The starting design is an 81-residue helical minibinder that lays its second helix across RNA pyrophosphohydrolase from Campylobacterota, with its first and third helices touching on either side.

Target sequence: MTDKMEEIPTQKDNKNYRPNVAAIVLSAKYPEKCEVFIASRTDVENAWQFPQGGIDEGENPKEALYRELEEEIGTSHIEIIAEYPEWVSYEFPPAIAEKMKPYDGQIQKYYLVKLKHGAKINIDTHHTPEFSEYKFVPTENIYDYITFFKRTVYKQVLKYFRKEGYI

Starting binder sequence: MTLREHALELAEEVRERAREVRGAPEEDVDDIWDQADTSLGLILMIIDVAREFGEPPELISFLRKLYEESRAEFENALNGR

Modelled complex:
């Protein structure tokens, strides 16, 4: 309430967006080594992505970030390095939009974070884990792994962080 | 339009991008790839929504297979250049 929260732009161009956070997680060896966490989905082969999740009602984006990291990778022991300055939106296909009413699409806030020393990753935090495998890969090699699902958005966000000198 | 029907349309779009990328000049490859990526990402989104709303396991299995086959077809086209 009193903490000035970034207003979540859930309405844009007469459309409603479901809010989401995504995390680009650097290893604790940052900045000496720039290696990024990627994980493969359990349900679909070779669908590599960054951790992400919805922002709950009453939750600000940073609260969601820490909660999602704890839930998906088993640790929220991180330091926020930077934020992507824009919310990235996309539209649901018509069949999905019908089921997702009142939402017409999703809008994501991207954070660049690093693991603190001693943080332990555990992707088996639930009975049905979201991820089956993870890796830390050099930032220059990310596109050898992130092939299709989020390639365009990840290129946009990573280009910004690279241009700004974070990675 | 059903989730199945929409996913089939997206898969056909990926197949068209696969045919296109085989003969494309190098400078056009990234644009064709981005278009395929968009369609593949939408199929994954359909899978996510189907799971969230408890659609039958046979639909989810169909969608997963459709995604994997479509992705493989595009990858094969891209690697075969």
């Amino acid at each position: 309430m009193t903490d000035k929260m970034e207003e979540i732009p859930t309405q844009k161009d007469n459309k409603n967006y479901r809010p989401n956070v995504a995390a680009i997680v650097l290893s604790a060896k940052y900045p000496e080594k720039c290696e990024v966490f990627i994980a493969s989905r359990t349900d679909v082969e070779n669908a590599w992505q960054f951790p992400q999740g919805g922002i709950d009602e009453g939750e600000n984006p940073k609260e969601a970030l820490y909660r999602e990291l704890e839930e998906e990778i088993g640790t929220s022991h991180i330091e926020i390095i930077a934020e992507y300055p824009e919310w990235v939106s996309y539209e649901f296909p018509p069949a999905i939009a019908e089921k997702m009413k009142p939402y017409d699409g999703q809008i994501q806030k991207y954070y660049l974070v690093k693991l603190k020393h001693g943080a332990k990753i555990n992707i088996d935090t639930h009975h049905t884990p979201e991820f089956s495998e993870y890796k830390f890969v050099p930032t220059e090699n990310i596109y050898d792994y992130i092939t299709f699902f989020k390639r365009t958005v990840y290129k946009q966000v990573l280009k910004y962080f690279r241009k700004e000198g974070y990675i | 339009m059903t989730l199945r029907e929409h996913a089939l349309e997206l898969a056909e779009e990926v197949r068209e991008r696969a045919r296109e990328v085989r003969g494309a000049p190098e400078e056009d490859v990234d644009d064709i790839w981005d278009q395929a990526d968009t369609s593949l990402g939408l199929i994954l989104m359909i899978i996510d929504v189907a799971r969230e709303f408890g659609e039958p396991p046979e639909l989810i299995s169909f969608l997963r297979k459709l995604y994997e086959e479509s992705r493989a077809e595009f990858e094969n086209a891209l690697n075969g250049r």

The binder's second helix begins with acidic residues facing the target's Arg151 and Lys155, then sets nonpolar side chains against the target's stretch from Tyr90 to Met100. Its third helix rests by the target's Val44 loop. Every structure and binding effect described here is computed, and none is measured.

If aspartate 30, on the binder's second helix, is changed to glutamate, does the binder lose its grip? No, its predicted grip stays about the same. Asp30 forms a salt bridge with the target's Arg151, while the longer Glu30 pairs with Lys155 instead. Trading one positive partner for another seems an even exchange, and Asp30 stays.

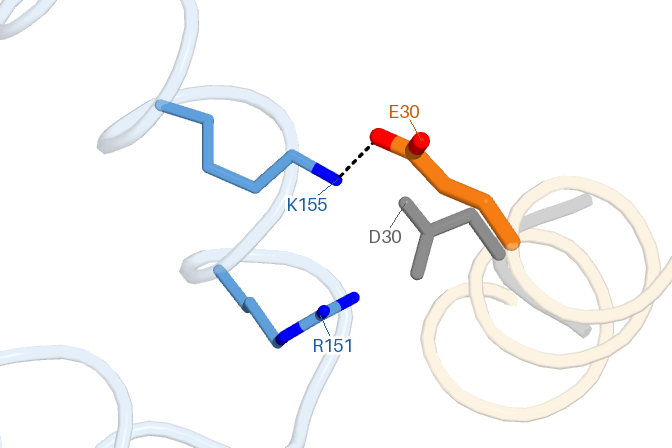
Aspartate 30 to glutamate, with the old side chain in gray, the new one in orange and the target's Arg151 and Lys155 in blue. Here and below, any dashes link polar atoms that lie close in one sampled model; the discussion ignores those that don't recur across predictions.

Is arginine 71 to glutamine, on the third helix, an upgrade for binding? Yes, it is a predicted upgrade, and it is carried forward. Arg71 hydrogen bonds to the backbone of the target's Glu45 and rests against Asn46, whereas Gln71 only grazes Asn46 and Thr147. The binder's Tyr67 gains contact with the target's Ala47, so the shorter, neutral side chain may let this helix settle better.

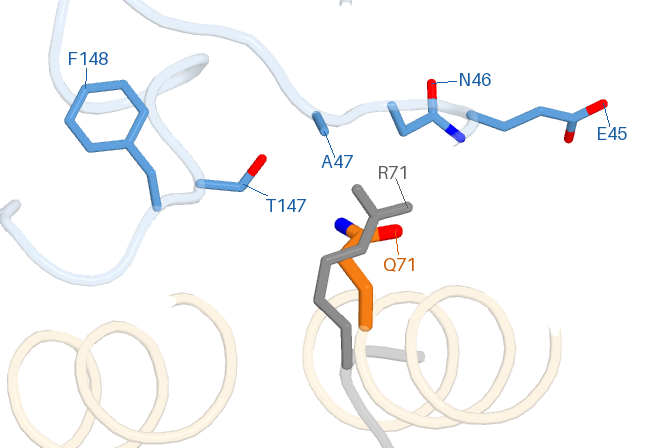
Arginine 71 to glutamine, near the target's Glu45, Asn46, Ala47 and Thr147.

Would you say aspartate 37 to serine, on the second helix, pushes affinity up or down? Up, by prediction, and the change is kept. Asp37 lies against the target's Thr147 and Arg151 and hydrogen bonds to the Arg151 backbone. Ser37 touches Phe148 and bonds to its backbone instead, while the binder's Trp33 gains packing against Thr147 and Phe148 and a bond to the Thr147 backbone. A small hydroxyl side chain probably fits this target loop more easily than a carboxylate.

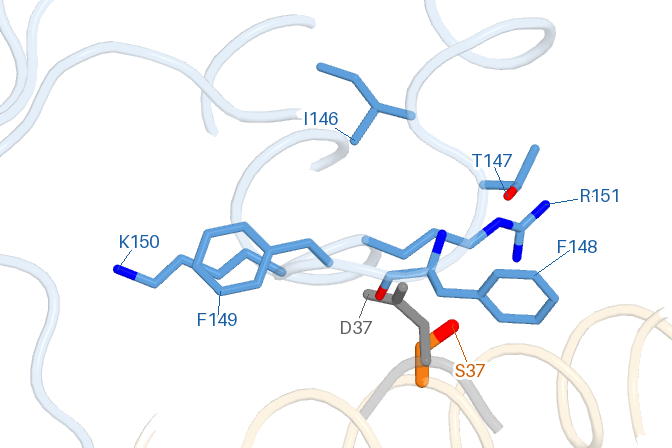
Aspartate 37 to serine, beside the target's stretch from Ile146 to Arg151.

Which binds more tightly, the best design so far or a variant taking histidine 6 to glutamate on the first helix? The variant is predicted to, and it takes over. Glu6 keeps the histidine's contacts with the target's Pro93 and Ala95 and adds a hydrogen bond to the Ala95 backbone. A target helix begins here, and the exposed backbone NH groups at a helix's start suit a carboxylate, which may explain the gain.

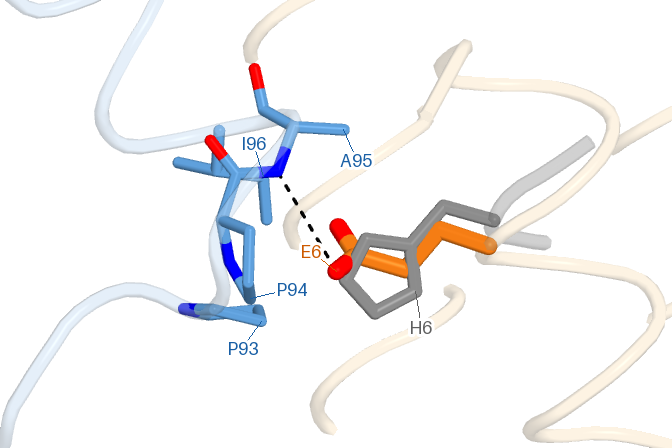
Histidine 6 to glutamate, with the target's Pro93, Pro94, Ala95 and Ile96.

In which direction does arginine 64 to glutamine, on the third helix, push binding? Nowhere, as modelled, so Arg64 remains. The arginine only brushes the target's Asp43 and Val44. Gln64 rests on Val44, as the binder's Glu68 now does too, but its Gln71 loses a hydrogen bond to the target's Asn46 backbone. These shifts may cancel.

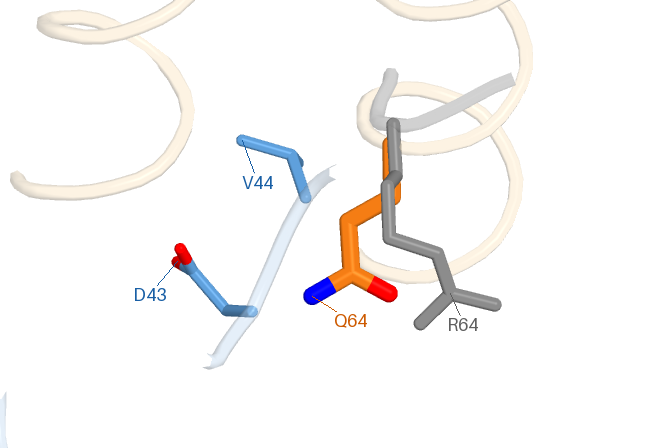
Arginine 64 to glutamine, next to the target's Asp43 and Val44.

If the next step takes aspartate 34 to histidine, on the second helix, does the binder's hold loosen? Yes, it is expected to, and Asp34 is retained. The aspartate forms salt bridges with the target's Arg151 and Lys155, while His34 touches and hydrogen bonds to Thr152. The binder's Ser37 also stops packing against Arg151. A mostly neutral ring appears a poor substitute for an acid on this positive patch.

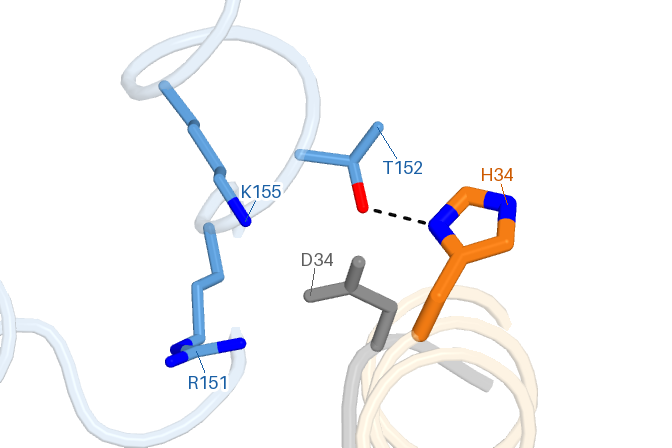
Aspartate 34 to histidine, with the target's Arg151, Thr152 and Lys155.

Is aspartate 48 to phenylalanine, farther along that helix, an upgrade over the best design so far? No, it is a computed downgrade and is dropped. Asp48 pairs with the target's Arg41, despite sitting near the negative Asp43. Phe48 hardly reaches Arg41, which suggests that the salt bridge is worth more than relief from the nearby like charge.

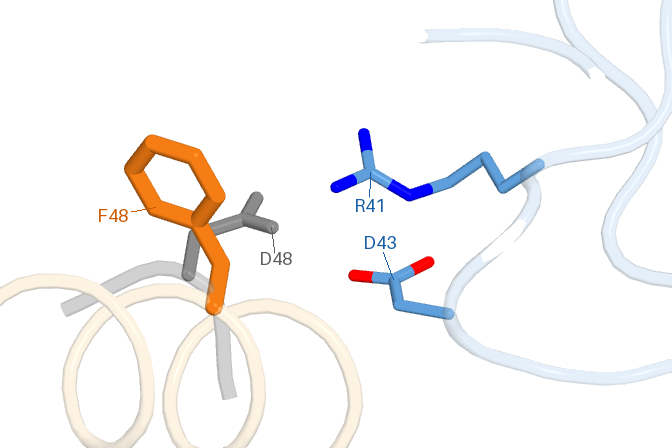
Aspartate 48 to phenylalanine, near the target's Arg41 and Asp43.

What is your guess for leucine 42 to tyrosine, midway along the second helix: does affinity rise or fall? Neither, the prediction suggests, and Leu42 stays. Leucine sits against the target's Pro93. Tyrosine keeps that contact, reaches Tyr90 and hydrogen bonds to the Glu91 backbone. The contacts do not explain why these additions bring no benefit.

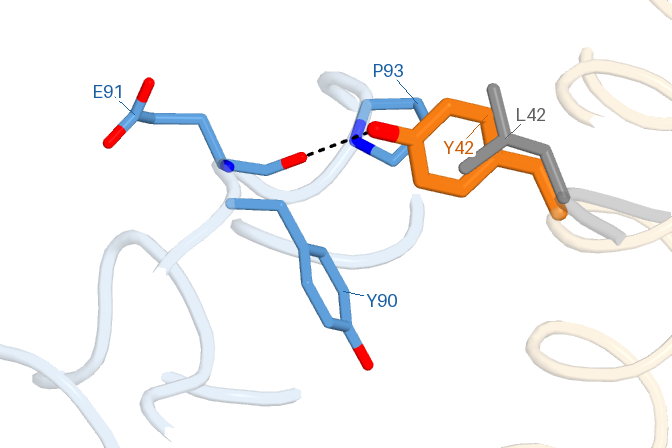
Leucine 42 to tyrosine, with the target's Tyr90, Glu91 and Pro93.

Compare arginine 51 to tyrosine, late in the second helix, with the best design so far: which binds more tightly? Neither, as they are predicted to be about equivalent, so Arg51 is kept. Its salt bridge with the target's Asp43 gives way to ring packing on the same residue. New hydrogen bonds from the binder's Ser37 and Arg64 to the target's backbone, at Phe149 and Asp43 respectively, may make up the difference.

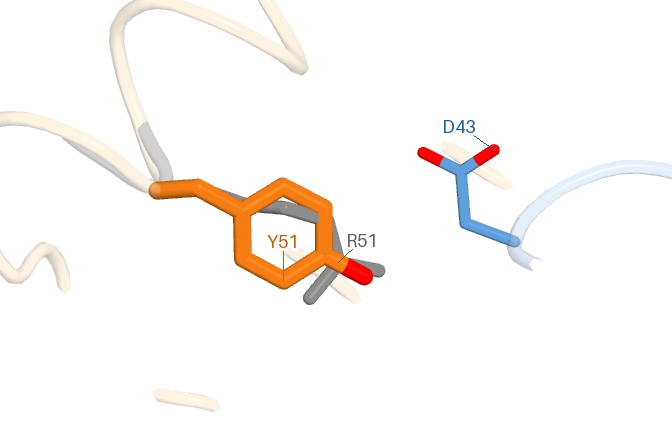
Arginine 51 to tyrosine, beside the target's Asp43.

Which way does leucine 3 to lysine, on the first helix, move binding? Predicted binding stays put, and so does Leu3. The leucine touches the target's Ala95 and Lys99. Lys3 lies against Ile96 and brings its positive charge near Lys99, which loses contact with the binder's Val49. The binder's Met45 gains contact with the target's Pro93, perhaps offsetting that cost.

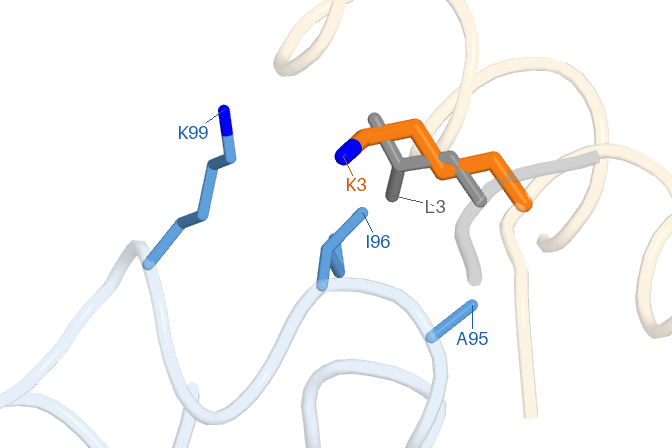
Leucine 3 to lysine, with the target's Ala95, Ile96 and Lys99.

Would changing isoleucine 47 to tryptophan, on the second helix, cost the binder some grip? Yes, its modelled grip loosens, and the change is set aside. Ile47 only skims the target's Arg41, Asp43 and Val44, while Trp47 presses on Asp43 and Val44. Meanwhile the binder's Leu44, Met45 and Val49 lose their respective contacts with the target's Ala47, Ile96 and Met100. The bulky ring may prop the helix away from the surface.

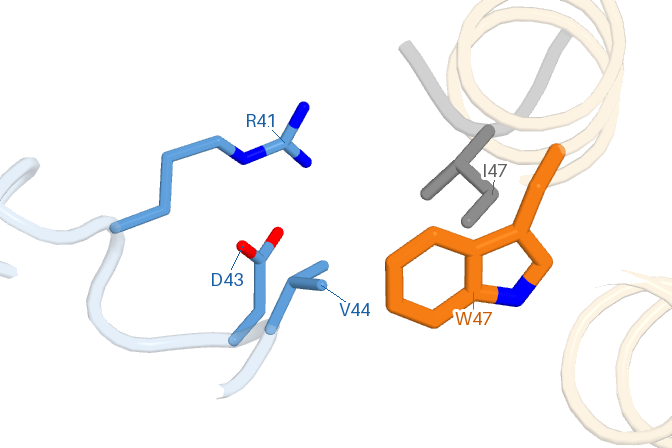
Isoleucine 47 to tryptophan, near the target's Arg41, Asp43 and Val44.

Is isoleucine 46 to histidine, one position earlier, an upgrade? Yes, predicted binding improves, making this the best design so far. Both side chains rest on the target's Ile96. The binder's Glu6 gains contact with the target's Pro94, while Ser37 loses its hydrogen bond to the target's Phe148 backbone. These contacts offer no clear reason for the improvement.

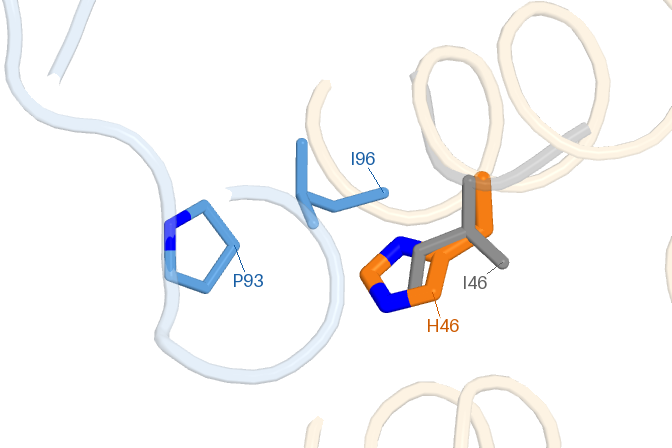
Isoleucine 46 to histidine, with the target's Pro93 and Ile96.

Do you expect isoleucine 47 to leucine to send affinity up or down? In neither direction, by computation, so Ile47 remains. Both isomers make only glancing contact with the target's Arg41, Asp43 and Val44. The binder's His46 gains contact with the target's Pro93, while Glu6 loses a hydrogen bond to the target's Ile96 backbone. Beside the tryptophan result, this suggests that size matters more here than branching.

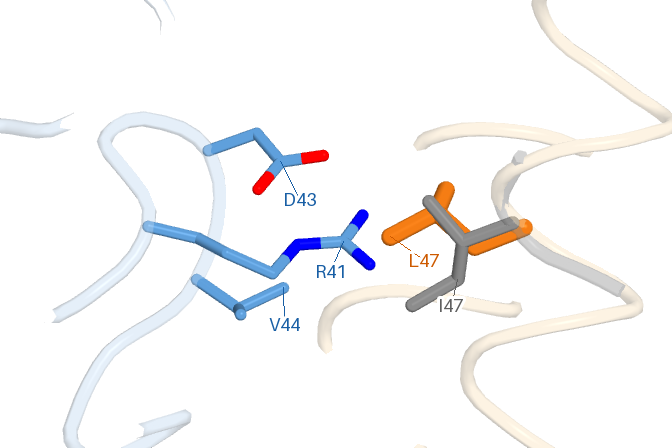
Isoleucine 47 to leucine, near the target's Arg41, Asp43 and Val44.

Set histidine 46 to tyrosine against the best design so far: which holds the target more tightly? The best design so far does, by a wide predicted margin, and His46 stays. Tyr46 keeps the contact with the target's Ile96 and adds Pro93, but the binder's Glu6 loses its packing against Pro93 and Pro94 and its bond to the Ile96 backbone. Larger than histidine or isoleucine, tyrosine probably crowds Glu6 out of place.

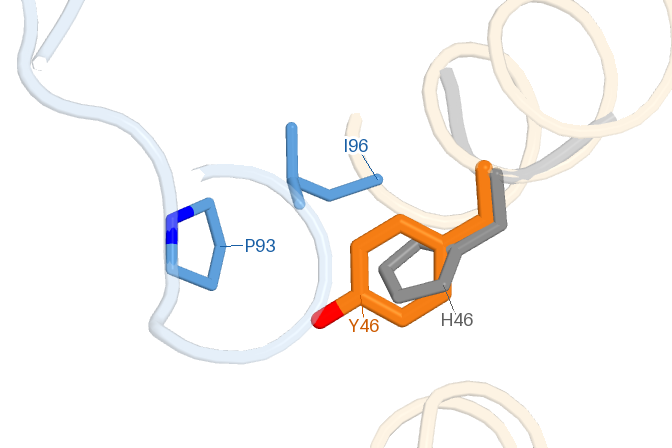
Histidine 46 to tyrosine, with the target's Pro93 and Ile96.

Where does glutamate 68 to arginine, on the third helix, take binding? Nowhere much in the prediction, and Glu68 is retained. The glutamate touches the target's Glu45 and hydrogen bonds to its backbone, at the price of bringing like charges together. Arg68 makes no lasting contact, so losing both the bond and the repulsion may balance out.

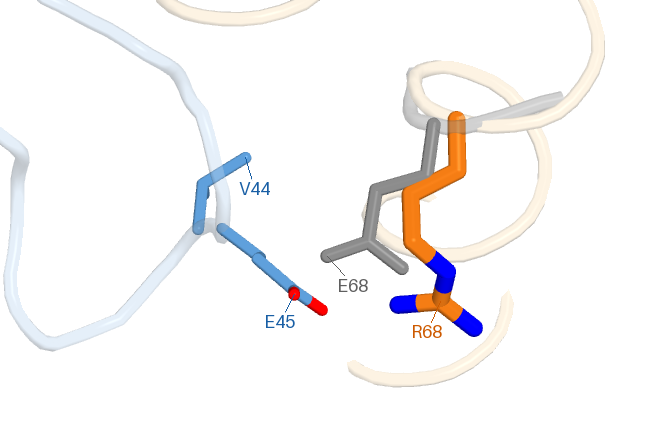
Glutamate 68 to arginine, beside the target's Val44 and Glu45.

If a step takes leucine 78 to isoleucine, near the end of the third helix, does the grip weaken? No, the computed grip is about the same, and Leu78 stays. Neither side chain keeps in contact with the target, which is the likely reason this conservative change matters so little.

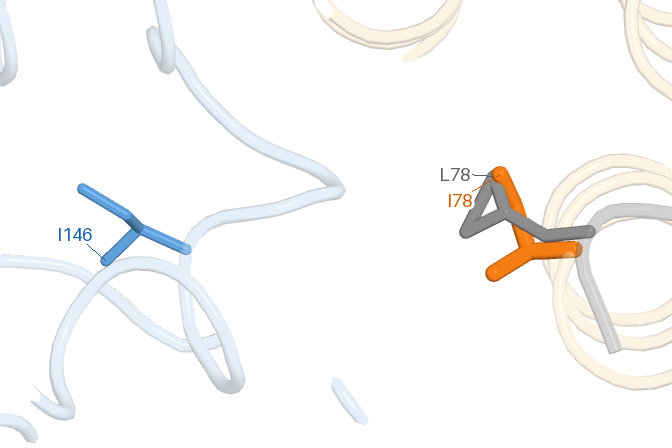
Leucine 78 to isoleucine, with the target's Ile146.

The best design overall carries histidine 6 to glutamate, aspartate 37 to serine, isoleucine 46 to histidine and arginine 71 to glutamine. It is predicted to bind far better than the start, with a confidently modelled interface.

Final binder sequence: MTLREEALELAEEVRERAREVRGAPEEDVDDIWDQASTSLGLILMHIDVAREFGEPPELISFLRKLYEESQAEFENALNGR

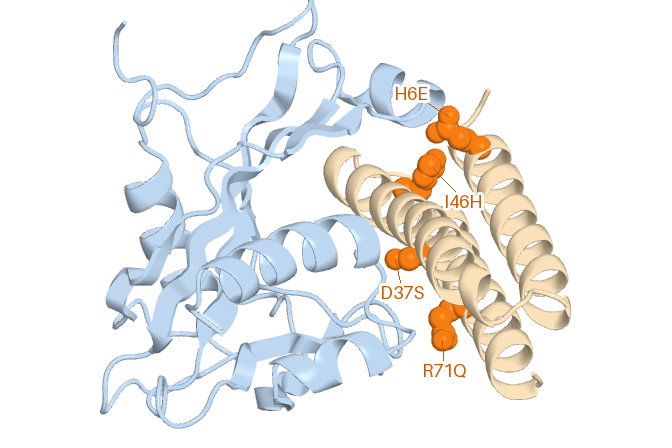
The whole final complex, with the target in pale blue, the binder in pale orange and side chains that differ from the start as orange spheres.

Against this target, the predictions favor acids opposite its positive residues: binder Asp34 at Arg151 and Lys155, either acid at position 30 alongside, and Asp48 at Arg41. They also favor side chains that suit exposed target backbone, namely glutamate at position 6 for Ala95 and Ile96, and a small serine at 37 for Phe149 through Arg151. Histidine is the preferred residue of those tried at binder position 46, and glutamine fares better than arginine at 71. The binder's Met45, Val49 and Phe53 cover the target's surface from Tyr90 to Met100, and its Leu44 and Tyr67 cover Val44 and Ala47, though no step tests these largely nonpolar residues.

Binder positions 3, 42, 51, 64, 68 and 78 tolerate the changes tried without benefiting. The predictions argue against giving up the acids at 34 and 48, and against large aromatic rings at 46 and 47, where added local contact appears to come at the expense of other parts of the interface.